Researcher: The target is the copper chaperone PCu(A)C from Alteromonas: MTPITHSLPFKLLALFMFALSACSVQATHPISISDGYARATFPMAQSAALYFTLHNQSETPTKITGVTVSSDIASDAQIHTTEMNDDMMRMREVKEGIVIAPNDSLSFAPGGYHVMLLGLEKGLVEGSSVSLTLSFDSAADYTVELPVKGMGKDAGHQHHH

The starting minibinder is: GKYYNIKVILNEDGTIKVSVDDDDKSYTAEAEGNLPVEAQVDEDGTLYIMIKKGDDYYNKVVKEKNPTPKEIAEIIVKAIKKVDQ

Computed backbone of the complex, before any changes:
Amino acid sequence: MTPITHSLPFKLLALFMFALSACSVQATHPISISDGYARATFPMAQSAALYFTLHNQSETPTKITGVTVSSDIASDAQIHTTEMNDDMMRMREVKEGIVIAPNDSLSFAPGGYHVMLLGLEKGLVEGSSVSLTLSFDSAADYTVELPVKGMGKDAGHQHHH
Amino acid sequence: GKYYNIKVILNEDGTIKVSVDDDDKSYTAEAEGNLPVEAQVDEDGTLYIMIKKGDDYYNKVVKEKNPTPKEIAEIIVKAIKKVDQ
Repeated sequence: MTPITHSLPFKLLALFMFALSACSVQATHPISISDGYARATFPMAQSAALYFTLHNQSETPTKITGVTVSSDIASDAQIHTTEMNDDMMRMREVKEGIVIAPNDSLSFAPGGYHVMLLGLEKGLVEGSSVSLTLSFDSAADYTVELPVKGMGKDAGHQHHH
Repeated sequence: GKYYNIKVILNEDGTIKVSVDDDDKSYTAEAEGNLPVEAQVDEDGTLYIMIKKGDDYYNKVVKEKNPTPKEIAEIIVKAIKKVDQ
């Protein structure tokens, strides 16, 4: 009778089997959003701006590639960049998307990047909300509810009383 | 806050008609251009202008204390001309 170690191969096989299944448990989204809002509009407005901050909480870069809203809200939604041109802001669609570096943030703020809603079906009323869906190159779509804030002197603070 | 009625109409002949009315006066101006334009004044008297040219959007925000319809129309026309150049 050999008193040699006898359970080692079996434990290595079990450990190997657990290692094979470990890839199924992971965070569903590397990006989080903060400080999001839609700017209230005049009743007849054809466009609106949405602002937020994206945080890449992962160790890999992630690109935001597009945005959508319900056709009940607007006919189109686009990512725009802003360029100061003397006393005017020139806004242009960013069709190629924007990379968010690992552990970094991307701000969508007045004077910078923003989401532009085009062909509004009706004005955005202070106190309501807009559902925005964000698309990424290497992550699932992410839907966020943005409160509508007033057209205030305070860069998007509520006017509604 | 003063209320304003602003209409910006793009005519087929390549002109843009800007009409501004308040409680007392009205004023109409024209500019050359084939550009969609949106303009509004909020209750604080801040004028917001958005002009589309191709794939680009130009935004201008002007704060004037109690502007006249003429002043508003002239600011809008000036912005149109600057974008259209």

Modeller: Every complex here is modelled, and every binding outcome is predicted from those models rather than measured.

Researcher: Assume Y58W/E64K is introduced into the binder. Is binding predicted to drop?

Modeller: No, it's predicted to rise, making this the running best. On binder strand 6, Tyr58 lies against the target's Met88 and Arg90, and the larger tryptophan also reaches Asn85. Binder position 64 makes no steady contact either way, so the ring is the likelier cause, though neither mutation is isolated.

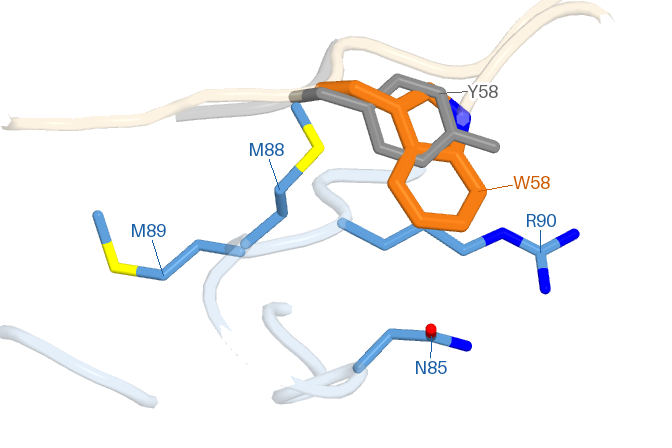
Y58W, old side chain gray and new orange, with target Asn85, Met88, Met89 and Arg90 in blue. Only one of the repeated predictions is pictured each time, with dashes for its possible hydrogen bonds; the description keeps to bonds found in a majority of the models.

Researcher: Is D56P/N59T an improvement or a regression over the running best?

Modeller: A large predicted regression. On strand 6, Asp56 forms a salt bridge with target Arg90, and Asn59 a backbone hydrogen bond with target Met89. The variant cannot be placed reliably. Proline may distort the strand, but threonine could share the blame.

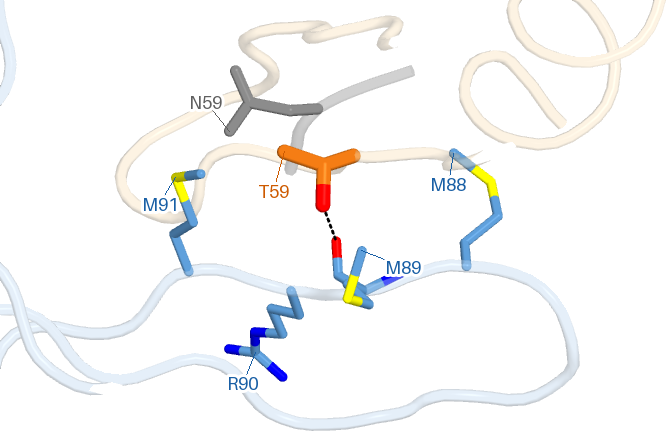
N59T beside target residues Met88 to Met91.

Researcher: True or false: E38K/Y57F changes binding very little.

Modeller: False; predicted binding deteriorates sharply. Glu38, on strand 4, touches target Gln46, while Tyr57, on strand 6, meets target His80 and Leu118 and pairs with Met91's backbone. No trustworthy complex emerges afterwards, and either the reversed charge or the missing hydroxyl could be responsible.

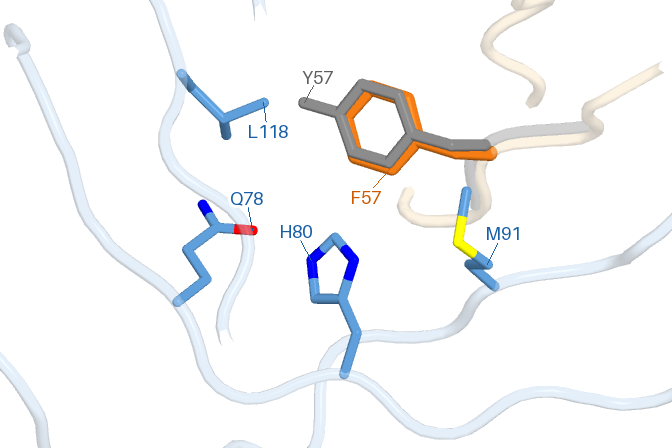
Y57F among target Gln78, His80, Met91 and Leu118.

Researcher: If we swap in N59L, does the binder hold on any differently?

Modeller: Yes, it's predicted to hold on better, and the mutation is carried forward. Leucine keeps the backbone bond and packing with target Met89, although the Met91 contact drops out in this model. The contacts don't explain the gain; a nonpolar side chain may simply suit these methionines better than an amide.

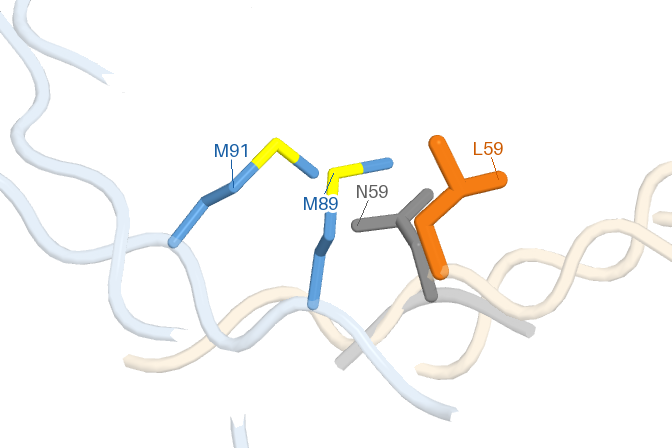
N59L with target Met89 and Met91.

Researcher: Is it correct to say that Y48E outperforms the running best?

Modeller: No, predicted binding is on par, so Tyr48 stays. This strand 5 position trades packing against target Phe42 for a salt bridge with Arg39, plausibly an even exchange.

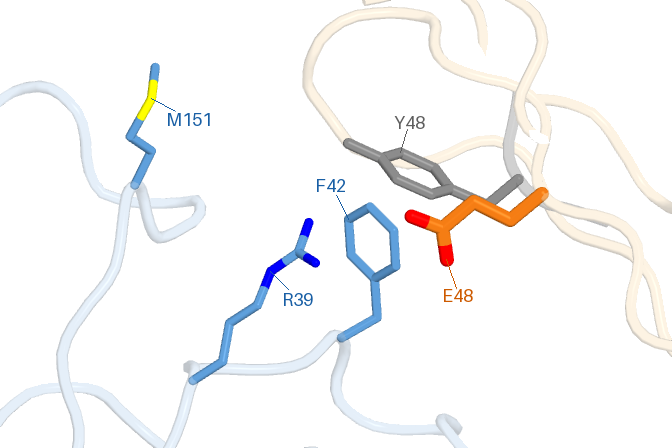
Y48E with target Arg39, Phe42 and Met151.

Researcher: Assume W58I/K60R is introduced. Is binding predicted to drop?

Modeller: Yes, steeply. Ile58 retains target Met88 but loses Asn85 and Arg90. Further along strand 6, Arg60 preserves lysine's salt bridge to target Asp87 and its contact with Met88, which binder Lys82 now touches too. That points to the lost ring, without clearing arginine.

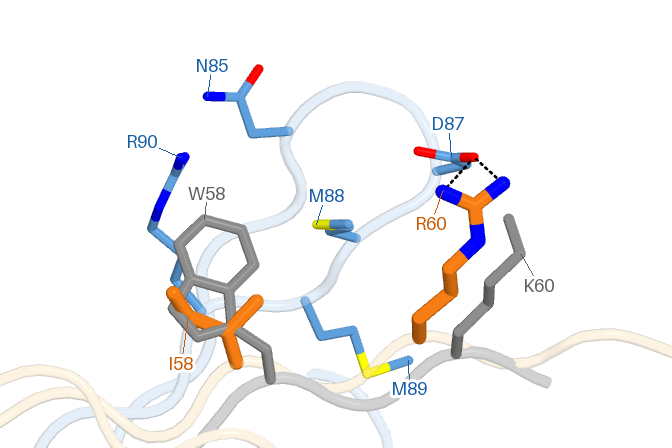
W58I/K60R with target Asn85, Asp87, Met88 and Arg90.

Researcher: For binding, is Y3V/D42M an improvement or a regression?

Modeller: Neither; it's predicted to perform on par and isn't kept. Binder position 3, in a loop, has no lasting contact before or after. On strand 4, Met42 touches target Phe42 as aspartate does and adds Met151, with no evident benefit.

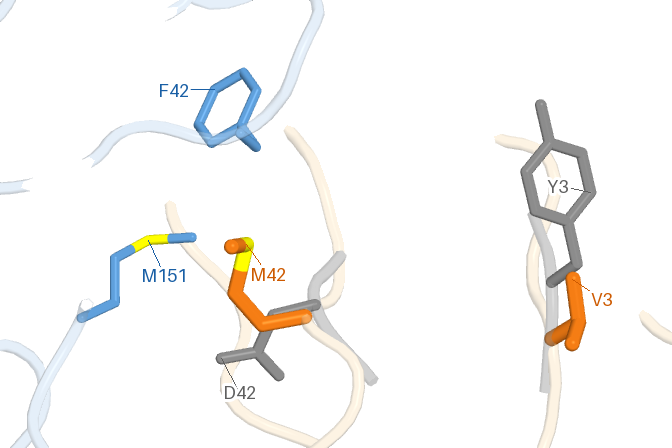
Y3V/D42M with target Phe42 and Met151.

Researcher: True or false: compared with the running best, I51F/K60N changes binding very little.

Modeller: False; computed binding is far worse. Phe51, on strand 5, leans more fully on target Met88 than isoleucine does, but Asn60 only grazes that residue and loses the salt bridge to target Asp87. The binder shifts, its Glu38 and Gln40 gaining hydrogen bonds to target Ser47. Both the lost charge and the added bulk could contribute.

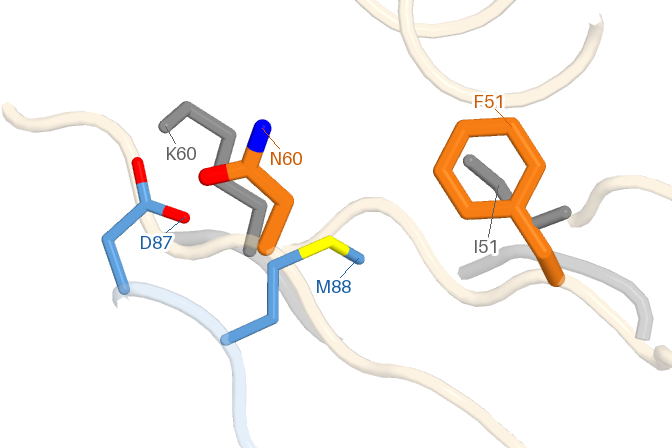
I51F/K60N with target Asp87 and Met88.

Researcher: If we swap in Q40G/D42M, does the binder's hold change?

Modeller: Yes, its predicted hold improves, and both mutations join the running best. On strand 4, Gly40 gives up most of glutamine's contact with target Phe42, while Met42 reaches target Thr41 and Met151 as well as Phe42. Binder Glu38 gains contacts with target Phe42 and Ala45, plus a hydrogen bond to Ser47's backbone. Since D42M brings no gain alongside Y3V, removing the glutamine may let its neighbours settle closer, though Q40G is not seen alone.

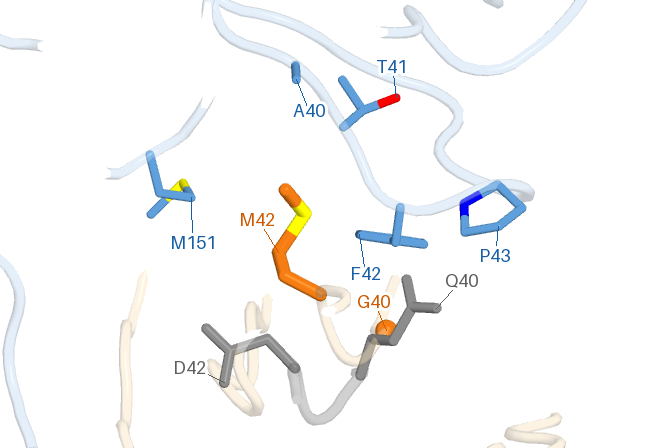
Q40G/D42M with target Thr41, Phe42 and Met151.

Researcher: Is it correct that S19D outperforms the running best?

Modeller: No, the prediction is level, and serine stays. Neither residue at this strand 2 position makes steady contact with the target.

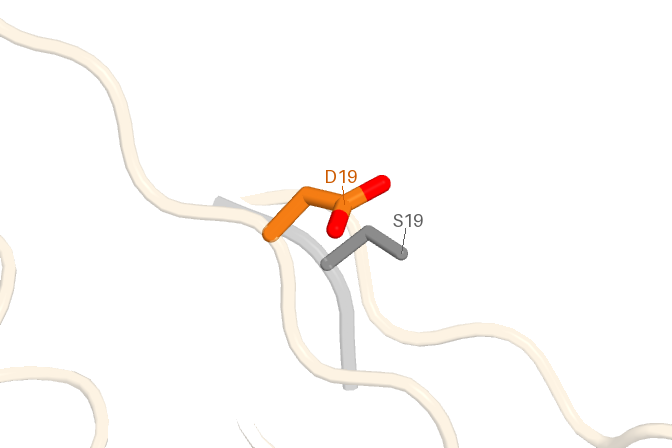
S19D, with no target residue close enough to draw.

Researcher: Assume Y3V/Y48E is introduced. Is binding expected to drop?

Modeller: No, it's expected to stay level, and the pair is set aside. Binder position 3 still has no steady partner. Glu48 exchanges tyrosine's contact, now with target Met151, for the Arg39 salt bridge, while binder Glu38 loses target Phe42. Gains and losses seem to cancel.

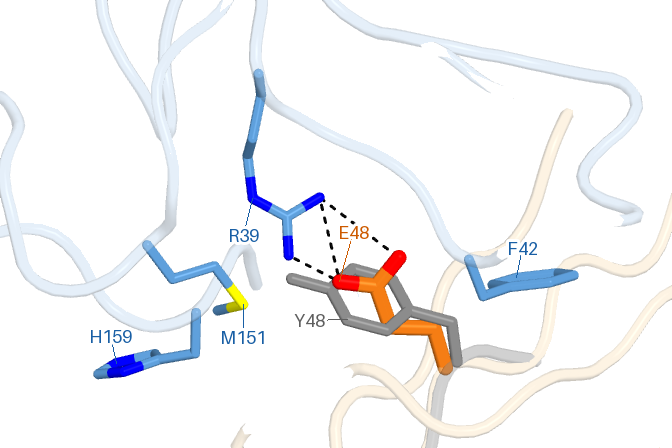
Y48E with target Arg39, Phe42, Met151 and His159.

Researcher: Is Y48E/K78E an improvement or a regression?

Modeller: Neither, by prediction, so the running best stands. Glu48 makes the same trade, and position 78, on the binder's helix, has no steady contact with either charge. Binder Glu43 also comes near the like-charged target Glu126, without an apparent net cost.

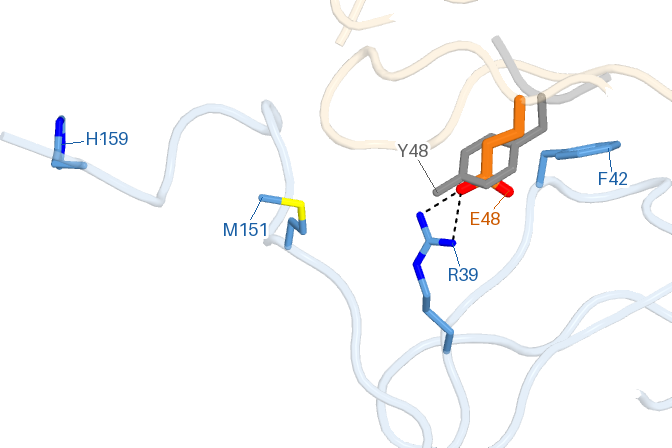
Y48E near target Arg39, Phe42, Met151 and His159.

Researcher: True or false: E38H changes binding very little.

Modeller: False; predicted binding deteriorates. Binder Glu38 rests against target Phe42, Ala45 and Gln46, hydrogen bonding to the backbones of Gln46 and Ser47 and to Ser47's side chain. Histidine keeps only the Gln46 packing, probably because its ring cannot accept hydrogen bonds as a carboxylate does. Binder Tyr48 and Met50 also lose target Met151 and Met116, respectively.

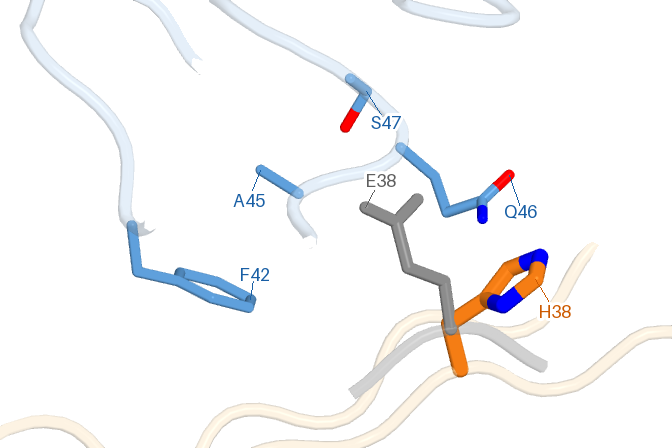
E38H with target Phe42, Ala45, Gln46 and Ser47.

Researcher: If we swap in V83N, does the binder hold on any differently?

Modeller: Yes, its modelled hold weakens. Both residues at this helix position touch target Met88, but a polar amide is presumably a poorer partner for methionine. Binder Lys82 also loses its salt bridge and packing with target Asp86, and binder Met50 loses target Met116, although binder Asp44 picks up target Met151.

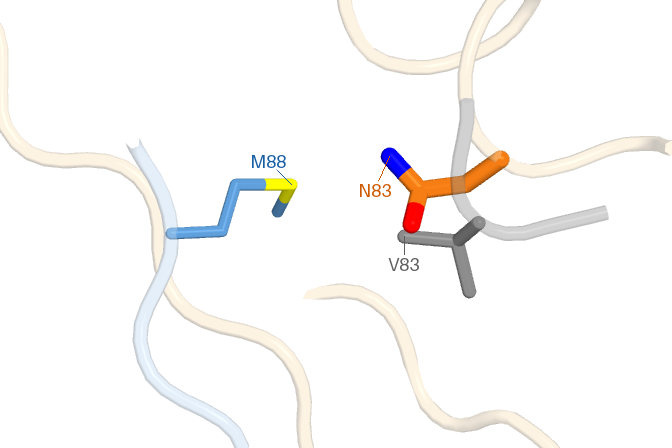
V83N beside target Met88.

Researcher: Is it correct to say that I6V binds better than the running best?

Modeller: No, it's predicted to be on par and isn't adopted. Neither side chain on strand 1 steadily engages the target, and a new contact between binder Asp44 and target Met151 appears to add little.

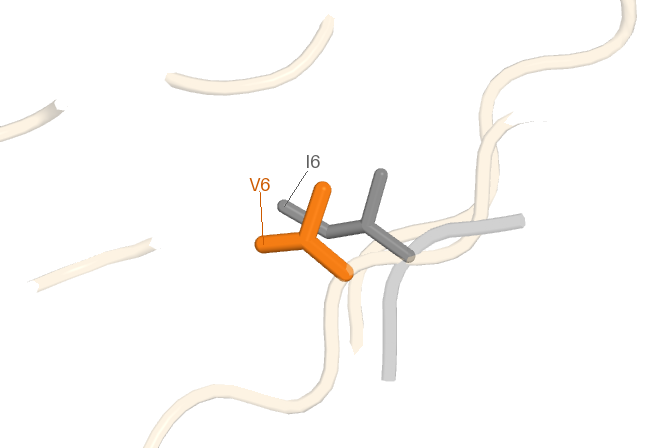
I6V, with no target residue in drawing range.

Researcher: Assume I16V/K25G is introduced. Is binding predicted to drop?

Modeller: No, it's predicted to stay level, leaving the running best unchanged. These positions, on strand 2 and in a loop, lack steady target contacts before and after. Binder Met42 loses target Met151, suggesting that contact is dispensable.

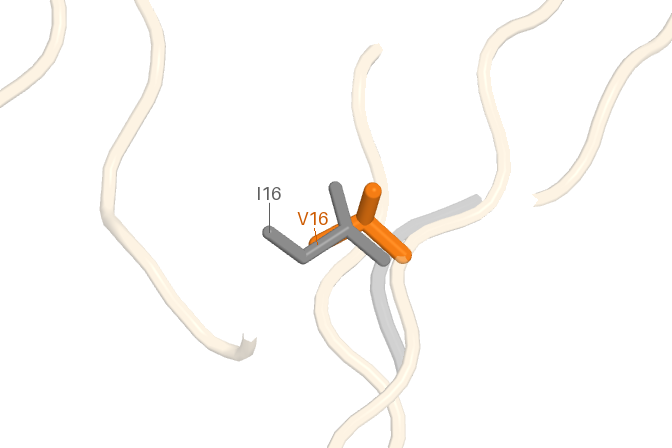
I16V, with no target residue near enough to show.

Researcher: In terms of binding, is D13N an improvement or a regression?

Modeller: Neither; the prediction is about the same, so Asp13 stays. This loop position has no steady target partner as acid or amide. Binder Tyr48 loses target Met151 with little apparent effect.

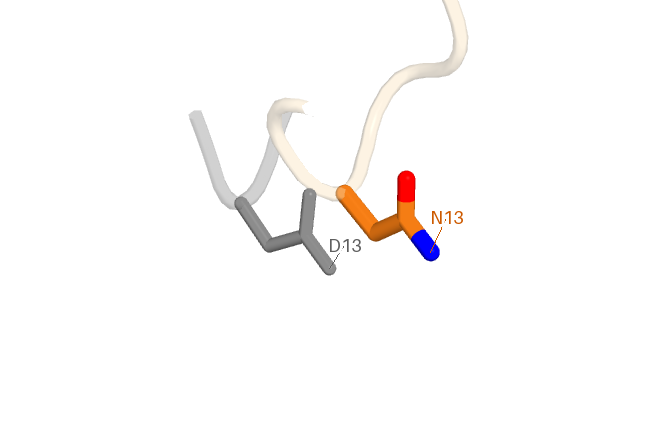
D13N, with no target residue close enough to appear.

Researcher: Which design is best across these rounds?

Modeller: The one carrying Q40G/D42M/Y58W/N59L/E64K, which has a confidently modelled interface and is predicted to bind far better than the start: GKYYNIKVILNEDGTIKVSVDDDDKSYTAEAEGNLPVEAGVMEDGTLYIMIKKGDDYWLKVVKKKNPTPKEIAEIIVKAIKKVDQ

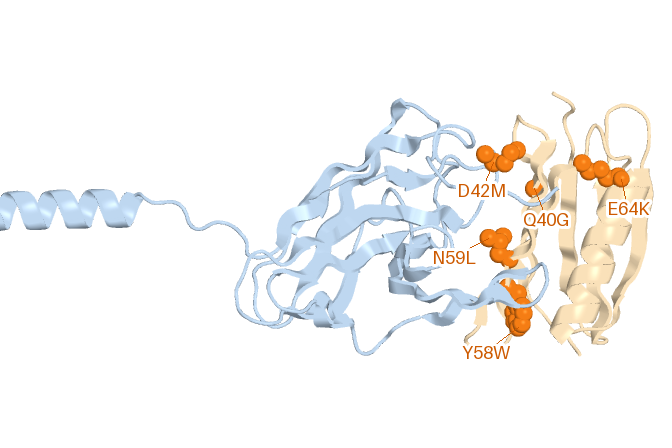
The whole final complex, target pale blue and binder pale orange, with side chains that differ from the start as orange spheres.

Researcher: What does this target want from a binder?

Modeller: The predictions favor a strand that pairs with the target's methionine-rich strand, with binder Tyr57 and Leu59 bonding to the backbones of target Met91 and Met89. On the binder, they favor a broad aromatic ring at 58 and nonpolar side chains at 59 and 83, with Met50 covering target Met91 and Met116. Complementary charges border this patch: binder Lys60 and Lys82 meet the target's Asp86–Asp87 loop, and binder Asp56 lies against target Arg90 while bridging to Arg92.

Around target Phe42 and Ser47, they favor a hydrogen-bonding glutamate at binder position 38, and glycine at 40 together with methionine at 42. Position 48 accepts tyrosine or glutamate, and mutations confined to positions outside the interface change little.

They disfavor histidine at 38 and asparagine at 83. The largest predicted losses come from D56P/N59T, E38K/Y57F, W58I/K60R and I51F/K60N. Each pair alters strand 6, though the blame within each remains unresolved.